# Replacements in a minibinder against a Homburgvirus crossover junction endodeoxyribonuclease

The target was the crossover junction endodeoxyribonuclease from Homburgvirus.

Target sequence: MIIVGIDLSSVKTGVAIVERDAYGNCNLIETRIIITHSTWDIGRRLDVFEKAMLAIWEEFQPDIIVREGGFVHGNRATKILYKFYGVLDHLYYEFRNGEKKMNVYMPKAVKKAVTGNGNSSKQQVADALPRWIHMDNPLEYSDDETDAIAVALTFLKDIEELRSLSTRTE

Starting binder sequence: MDKEKQKLVNNMSRQVGAQLRRDKPSELAFAMMKMTMRENFDAEQRAALRGKLLEIKEEYRKAGKLTPEIRQILDELLEVLDQ

A model of the two together, with the target as the first chain:
């Protein structure tokens, strides 16, 4: 099973590709960061975002695509972010032939799934990831990447298929 | 360099490594990487990534894996970093 987890942002969107293999292990395949430059016109930003995201979905052929939801209060940044949500929703509709809705997890649910505490800091989320998934050099990953991984793991926990790597004692 | 900027370089280096290990590297993925390098990397990030790509190229050469195709891919990326 291939899961794509998305931490959507107008400037830097984190995308995690996670495998749940036939043995029940979670493997981190890749992370991607989609960057749209803040000085580009909005049409170019949305075009680049859409093409980059579709390329990832076509490359990895995910079984599941999930994202983090959020509250964005009404100012200019909110209006820009909603344009990205709209593009992502339409892209998902086309990619799935309209058959399914994308799973969306609120930030507290993501934090609780990974750390056990819905009020955890981003650093606490990042520090908890190696508990669930093998990561080489975890300190080399950005918050955009670790947040996206956490979203993918939240799906696995929601379907009761997330197991701690630390099953050992002594 | 700022830790955030270094992490973008680390991510790009991992993407290059992953594509080089594939049987059919994605032209679209490389096109997106080149655009990110041109538009969203500063001089310090370009220098850091250049160093990582030269290390990858030497590792492939020493292992006897530096095919004309892999050399061409790496040289094209290095050329973008020099722009």
């Amino acid at each position: 099973m291939i899961i794509v987890g998305i931490d959507l942002s107008s400037v830097k969107t984190g995308v995690a590709i996670v495998e749940r293999d036939a043995y029940g292990n979670c493997n981190l395949i890749e992370t991607r960061i989609i960057i749209t430059h803040s000085t580009w016109d909005i049409g170019r930003r949305l075009d680049v975002f859409e093409k980059a995201m579709l390329a990832i979905w076509e490359e990895f052929q995910p079984d599941i695509i999930v994202r983090e939801g959020g509250f964005v209060h009404g100012n200019r940044a909110t209006k820009i972010l909603y344009k990205f949500y709209g593009v992502l929703d339409h892209l998902y509709y086309e990619f799935r032939n309209g058959e399914k809705k994308m799973n969306v997890y609120m930030p507290k649910a993501v934090k609780k799934a990974v750390t056990g505490n819905g009020n955890s800091s981003k650093q606490q989320v990042a520090d908890a990831l190696p508990r669930w998934i093998h990561m080489d050099n975890p300190l080399e990953y950005s918050d955009d990447e670790t947040d996206a991984i956490a979203v993918a793991l939240t799906f696995l926990k929601d379907i009761e298929e997330l197991r701690s790597l630390s099953t050992r004692t002594e | 360099m700022d830790k955030e900027k270094q992490k973008l370089v680390n991510n790009m280096s991992r993407q290059v490594g992953a594509q080089l290990r594939r049987d059919k590297p994605s032209e679209l993925a490389f096109a997106m990487m080149k655009m990110t390098m041109r538009e969203n990397f500063d001089a310090e990030q370009r220098a850091a990534l250049r160093g990582k790509l030269l290390e990858i190229k030497e590792e492939y050469r020493k292992a006897g894996k530096l095919t004309p195709e892999i050399r061409q891919i790496l040289d094209e990326l290095l050329e973008v970093l020099d722009q």

All structures and binding outcomes here came from computation, and none from experiment.

## Round 1: R14L

The replacement R14L, in the binder's first helix, was strongly disfavored by the calculation. R14 had rested against target Y141 and formed a salt bridge with target E145. The variant could not be placed reliably on the target. Leucine offers a hydrophobic surface but no charge, so loss of the ion pair was a plausible cause. The starting design was kept.

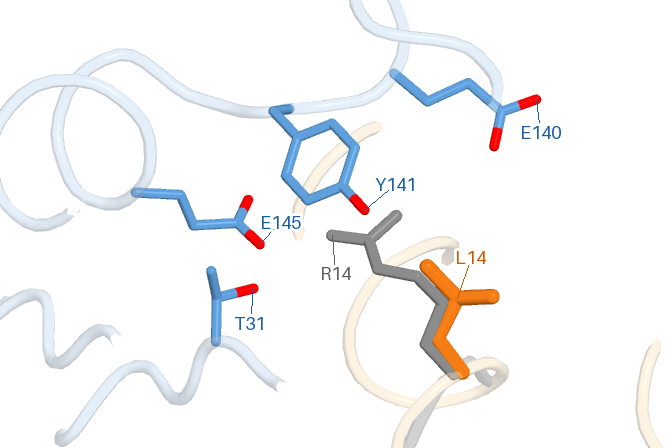
R14L is overlaid on the earlier pose, with the old side chain gray, the new one orange and target T31, E140, Y141 and E145 blue. In every panel, a dashed line is a polar contact in that particular model; the description keeps to bonds found in a majority of the models.

## Round 2: N11L/Q15H

With N11L/Q15H, both in helix 1, the modelled interface deteriorated sharply. Binder N11 had hydrogen-bonded to the backbone and side chain of target T31 and to E145, while lying against I33. Binder Q15 had hydrogen-bonded to target R32. No dependable binding mode emerged, perhaps because a leucine side chain cannot form hydrogen bonds, although the histidine could also have contributed. Both replacements were dropped.

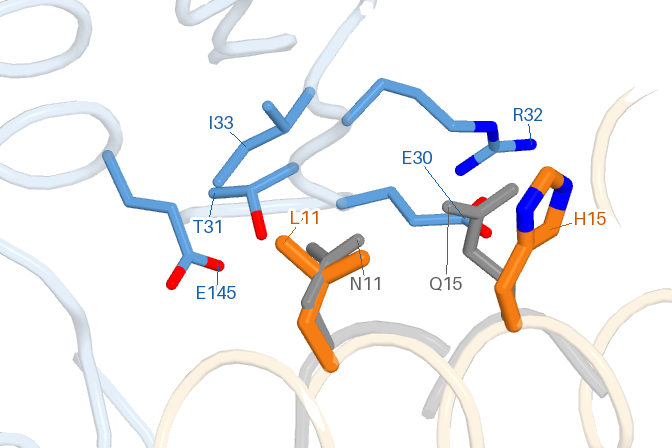
N11L/Q15H is shown with target E30, T31, R32, I33 and E145.

## Round 3: L28K/E39D

The helix 2 variant L28K/E39D was predicted to bind more tightly. Binder L28 had touched target A55, whereas K28 formed a salt bridge with target E58. At binder position 39, the shorter aspartate preserved the salt bridge to target R44 but gave up contact with W40. Binder K7 also lost its hydrogen bond to the backbone of target Y141, and binder M35 its contact with target V48.

The new ion pair on an acidic stretch of the target may have outweighed these losses, but neither replacement was tested alone. This variant became the best design so far.

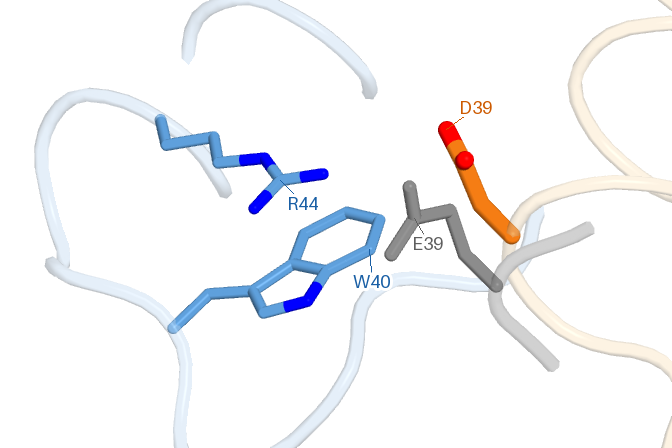
E39D is shown with target W40 and R44.

## Round 4: R14A/Q19N

R14A/Q19N, in helix 1, was computed to be highly unfavorable and was discarded. Alanine could not reproduce the contacts of binder R14 with target Y141 and E145, and shortening binder Q19 may have broken its hydrogen bond to target E59. The modelled complex was too uncertain to confirm this, but round 1 suggested that losing the arginine could have been enough.

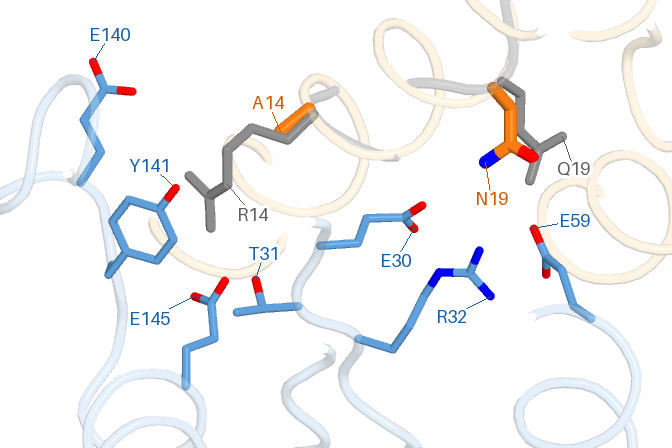
R14A/Q19N is overlaid on the earlier pose, with target residues including E59, Y141 and E145.

## Round 5: E4K/N11R

The calculation heavily disfavored E4K/N11R, another helix 1 pair. Binder E4 had sat near the like-charged target D144, so lysine might have relieved a repulsion. However, arginine put a long, charged side chain where binder N11 had made compact hydrogen bonds to target T31 and E145. The variant had no trustworthy placement, and this round could not separate the two effects. Neither replacement was kept.

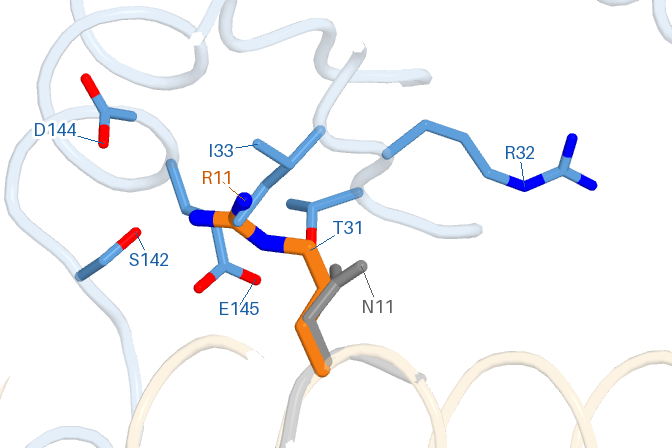
N11R is overlaid on the earlier pose, with target residues including T31, I33, D144 and E145.

## Round 6: A18E/T36I

A18E/T36I was predicted to bind far more weakly and was set aside. Binder A18, in helix 1, had lain against target E30, while binder T36, in helix 2, had only grazed target I35. Glutamate may have been repelled by E30, or the larger isoleucine may have crowded I35. Without a reliable structure, both explanations remained open.

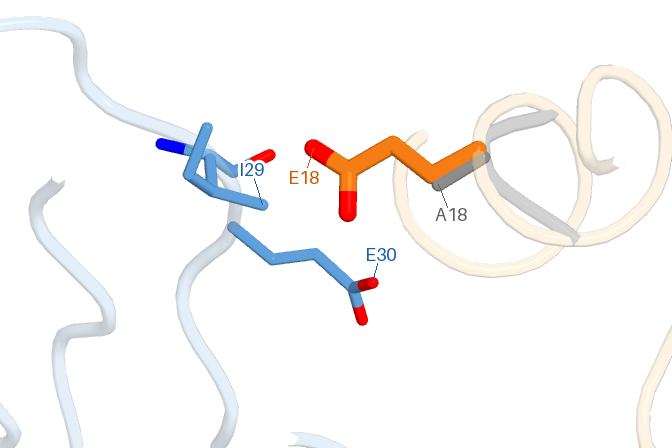
A18E is overlaid on the earlier pose beside target I29 and E30.

## Round 7: N40E

The modelled interface deteriorated greatly with N40E, in the loop after helix 2. In the best design so far, binder N40 touched target I35 and W40. Glutamate kept the I35 contact and exchanged W40 for target H37, to which it hydrogen-bonded. Meanwhile, binder D39 lost its salt bridge to target R44. The added acid may have disturbed its neighbor at a cost greater than the local gain, and N40 was retained.

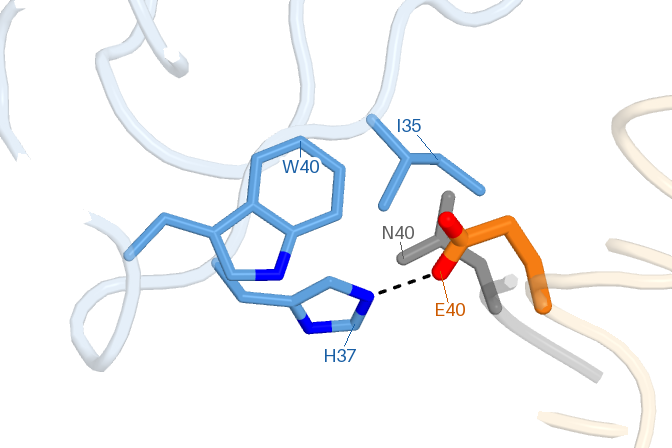
N40E is shown with target I35, H37 and W40.

## Round 8: N11R

N11R alone was computed to be very unfavorable and was rejected. The binder no longer had a well-defined position on the target, so this replacement was damaging even without E4K. Although arginine can pair with glutamate, it was probably ill-shaped to reproduce asparagine's hydrogen bonds to both T31 and E145 of the target.

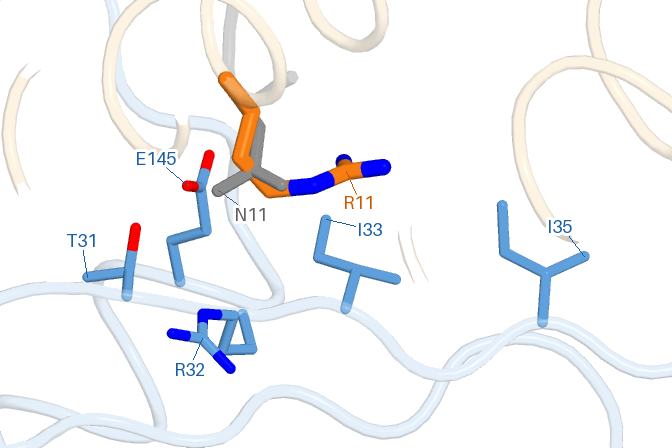
N11R is shown with target T31, R32, I33, I35 and E145.

## Round 9: L8N/Q19V

Much weaker binding was predicted for L8N/Q19V, in helix 1. Binder L8 had nestled against target K12, I33 and I35, a largely nonpolar surface that would be expected to suit asparagine poorly. Valine, in turn, could not keep the hydrogen bond from binder Q19 to target E59. No credible complex was obtained, and the pair was dropped with the individual effects unresolved.

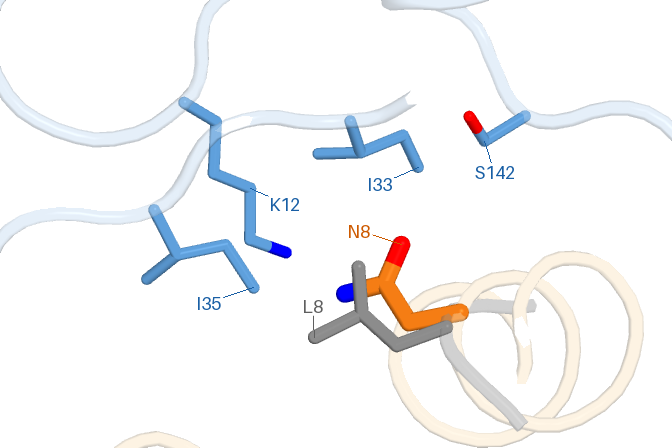
L8N is shown with target K12, I33, I35 and S142.

## Round 10: R14E

The charge reversal R14E was strongly disfavored by the calculation. It removed the binder's salt bridge to target E145 and introduced an acid in its place. Repulsion was a reasonable inference, although the variant's placement was too uncertain to show it. Arginine stayed.

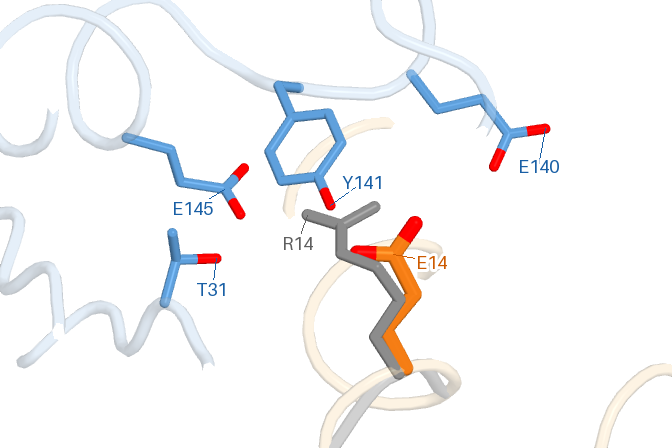
R14E is overlaid on the earlier pose beside target T31, E140, Y141 and E145.

## Round 11: R14M

R14M was predicted to bind much more weakly and was not kept. Methionine is long and flexible and might have covered target Y141, yet no convincing binding mode was found. Together with the leucine, alanine and glutamate variants, this suggested that binder position 14 needed a positive charge able to reach target E145.

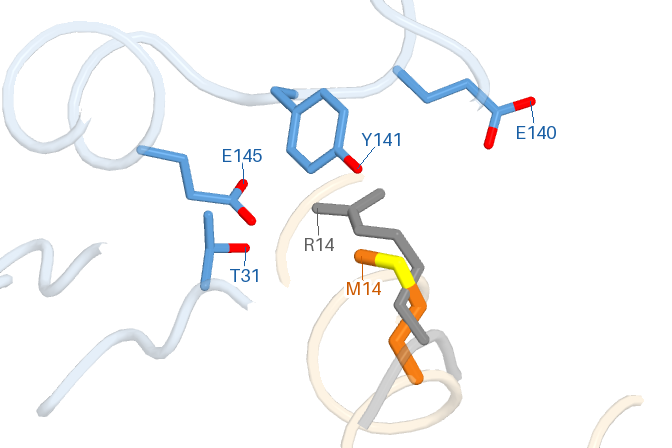
R14M is shown with target T31, E140, Y141 and E145.

## Round 12: Q19Y

With Q19Y, late in helix 1, the modelled interface improved. Tyrosine gave up the hydrogen bond to target E59 and made no persistent contact of its own. Binder M35 regained contact with target V48, binder E4 was no longer close to target D144, and binder Q15 lost its hydrogen bond to target R32. A small shift in how the binder sat may have helped, but the contacts did not clearly explain the gain. Q19Y joined L28K/E39D in the best design so far.

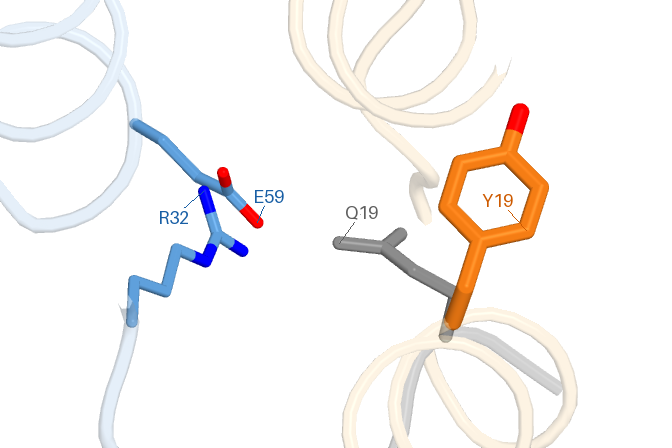
Q19Y is shown with target R32 and E59.

## Round 13: E55K

E55K, in the binder's third helix, was computed to be roughly neutral. Neither side chain engaged the target, which probably explained why reversing the charge mattered so little. The replacement was not carried forward.

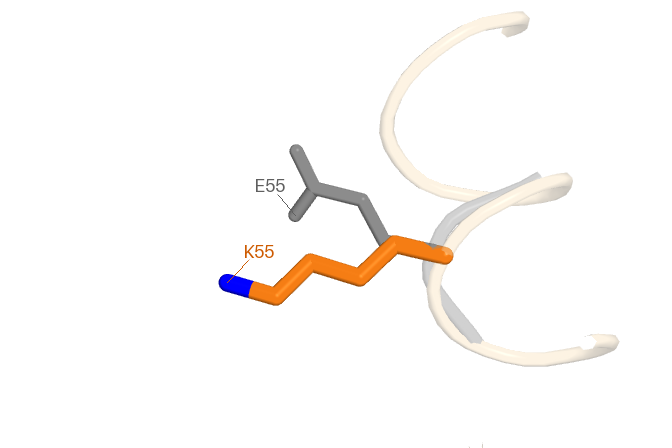
E55K is shown with no target residue near enough to be drawn.

## Round 14: D23E

Predicted binding was essentially unchanged by D23E, in the loop between the binder's first two helices. The replacement lengthened the side chain while preserving its charge, and neither version made lasting contact with the target. D23 was retained.

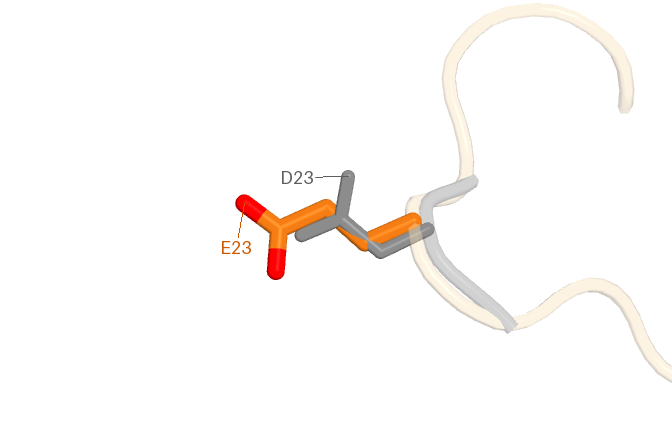
D23E is shown with no target residue within drawing range.

## Round 15: N11Y

N11Y was disfavored by the calculation, though the setback was not severe. Tyrosine lay against target R32, I33 and E145 and hydrogen-bonded to the I33 backbone, but the hydrogen bonds to T31 and E145 disappeared. Binder L8 also lost contact with target K12 and I33, and binder Q15 with target R32. The ring seemed to compensate only partly for the asparagine while displacing its neighbors, and N11 stayed.

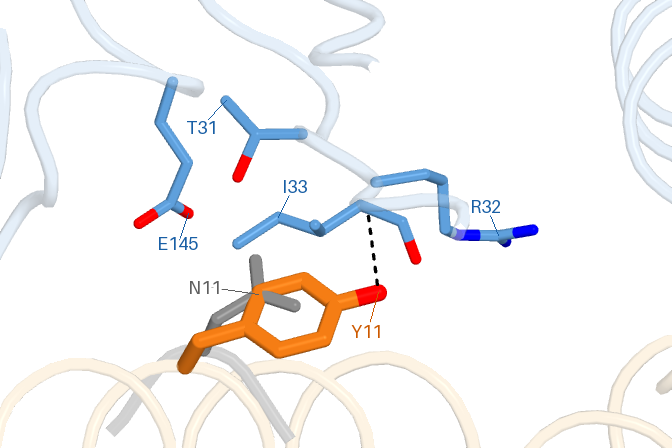
N11Y is shown with target T31, R32, I33 and E145.

## Round 16: T36S

T36S, in helix 2, was computed to be favorable and was kept. Threonine had just brushed target I35, whereas serine, smaller by a methyl group, made no sustained contact. Binder L8 also lost its contact with target K12. Less bulk may have eased the fit, but the contacts offered no clear explanation.

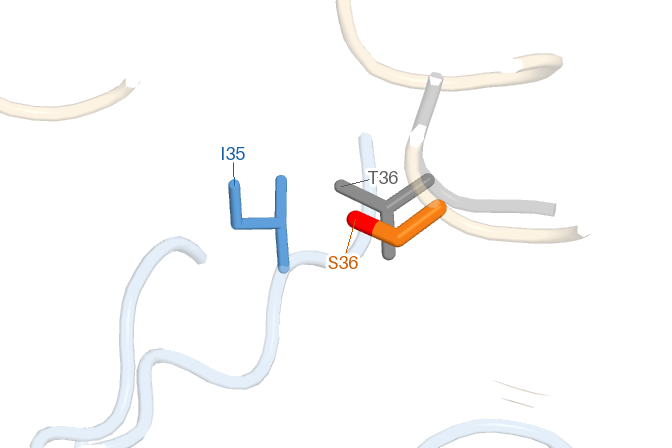
T36S is shown with target I35.

## The final design: Q19Y/L28K/T36S/E39D

The best design overall carried Q19Y/L28K/T36S/E39D. It was predicted to bind far more tightly than the starting design, and its interface was modelled with confidence.

Final binder sequence: MDKEKQKLVNNMSRQVGAYLRRDKPSEKAFAMMKMSMRDNFDAEQRAALRGKLLEIKEEYRKAGKLTPEIRQILDELLEVLDQ

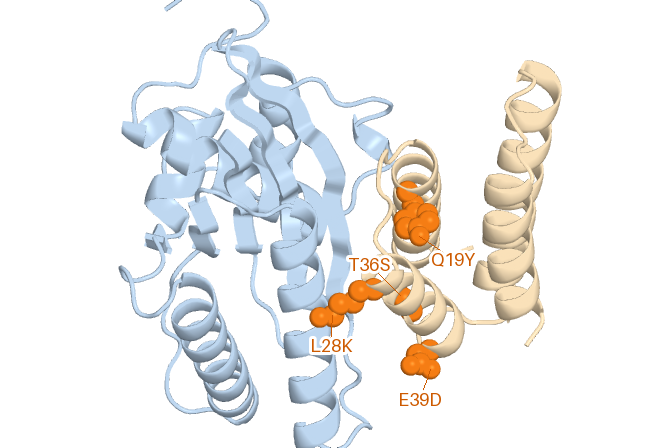
The final complex is shown with the target pale blue, the binder pale orange and the side chains that differ from the start as orange spheres.

## What the predictions favored for this target

On the binder's first helix, the predictions most clearly favored a compact amide at position 11, hydrogen-bonded to target T31 and E145, and arginine at position 14, spanning target Y141 and E145. A hydrophobic L8 against target I35 and a small A18 against target E30 also appeared useful, although both were changed only in pairs.

Farther along the binder, the preferred design offered complementary charges, with K28 facing target E58 and D39 facing target R44. The untested R22 paired with target E30 and E59. Neutral asparagine was preferred to glutamate at binder position 40, beside target I35 and H37. Tyrosine at 19 and serine at 36 were favored despite lacking stable target contacts.

The predictions argued against removing the charge at binder position 14, enlarging position 11 or adding an acid at 40. More tentatively, they discouraged a polar residue at 8, an acid at 18 and extra bulk at 36.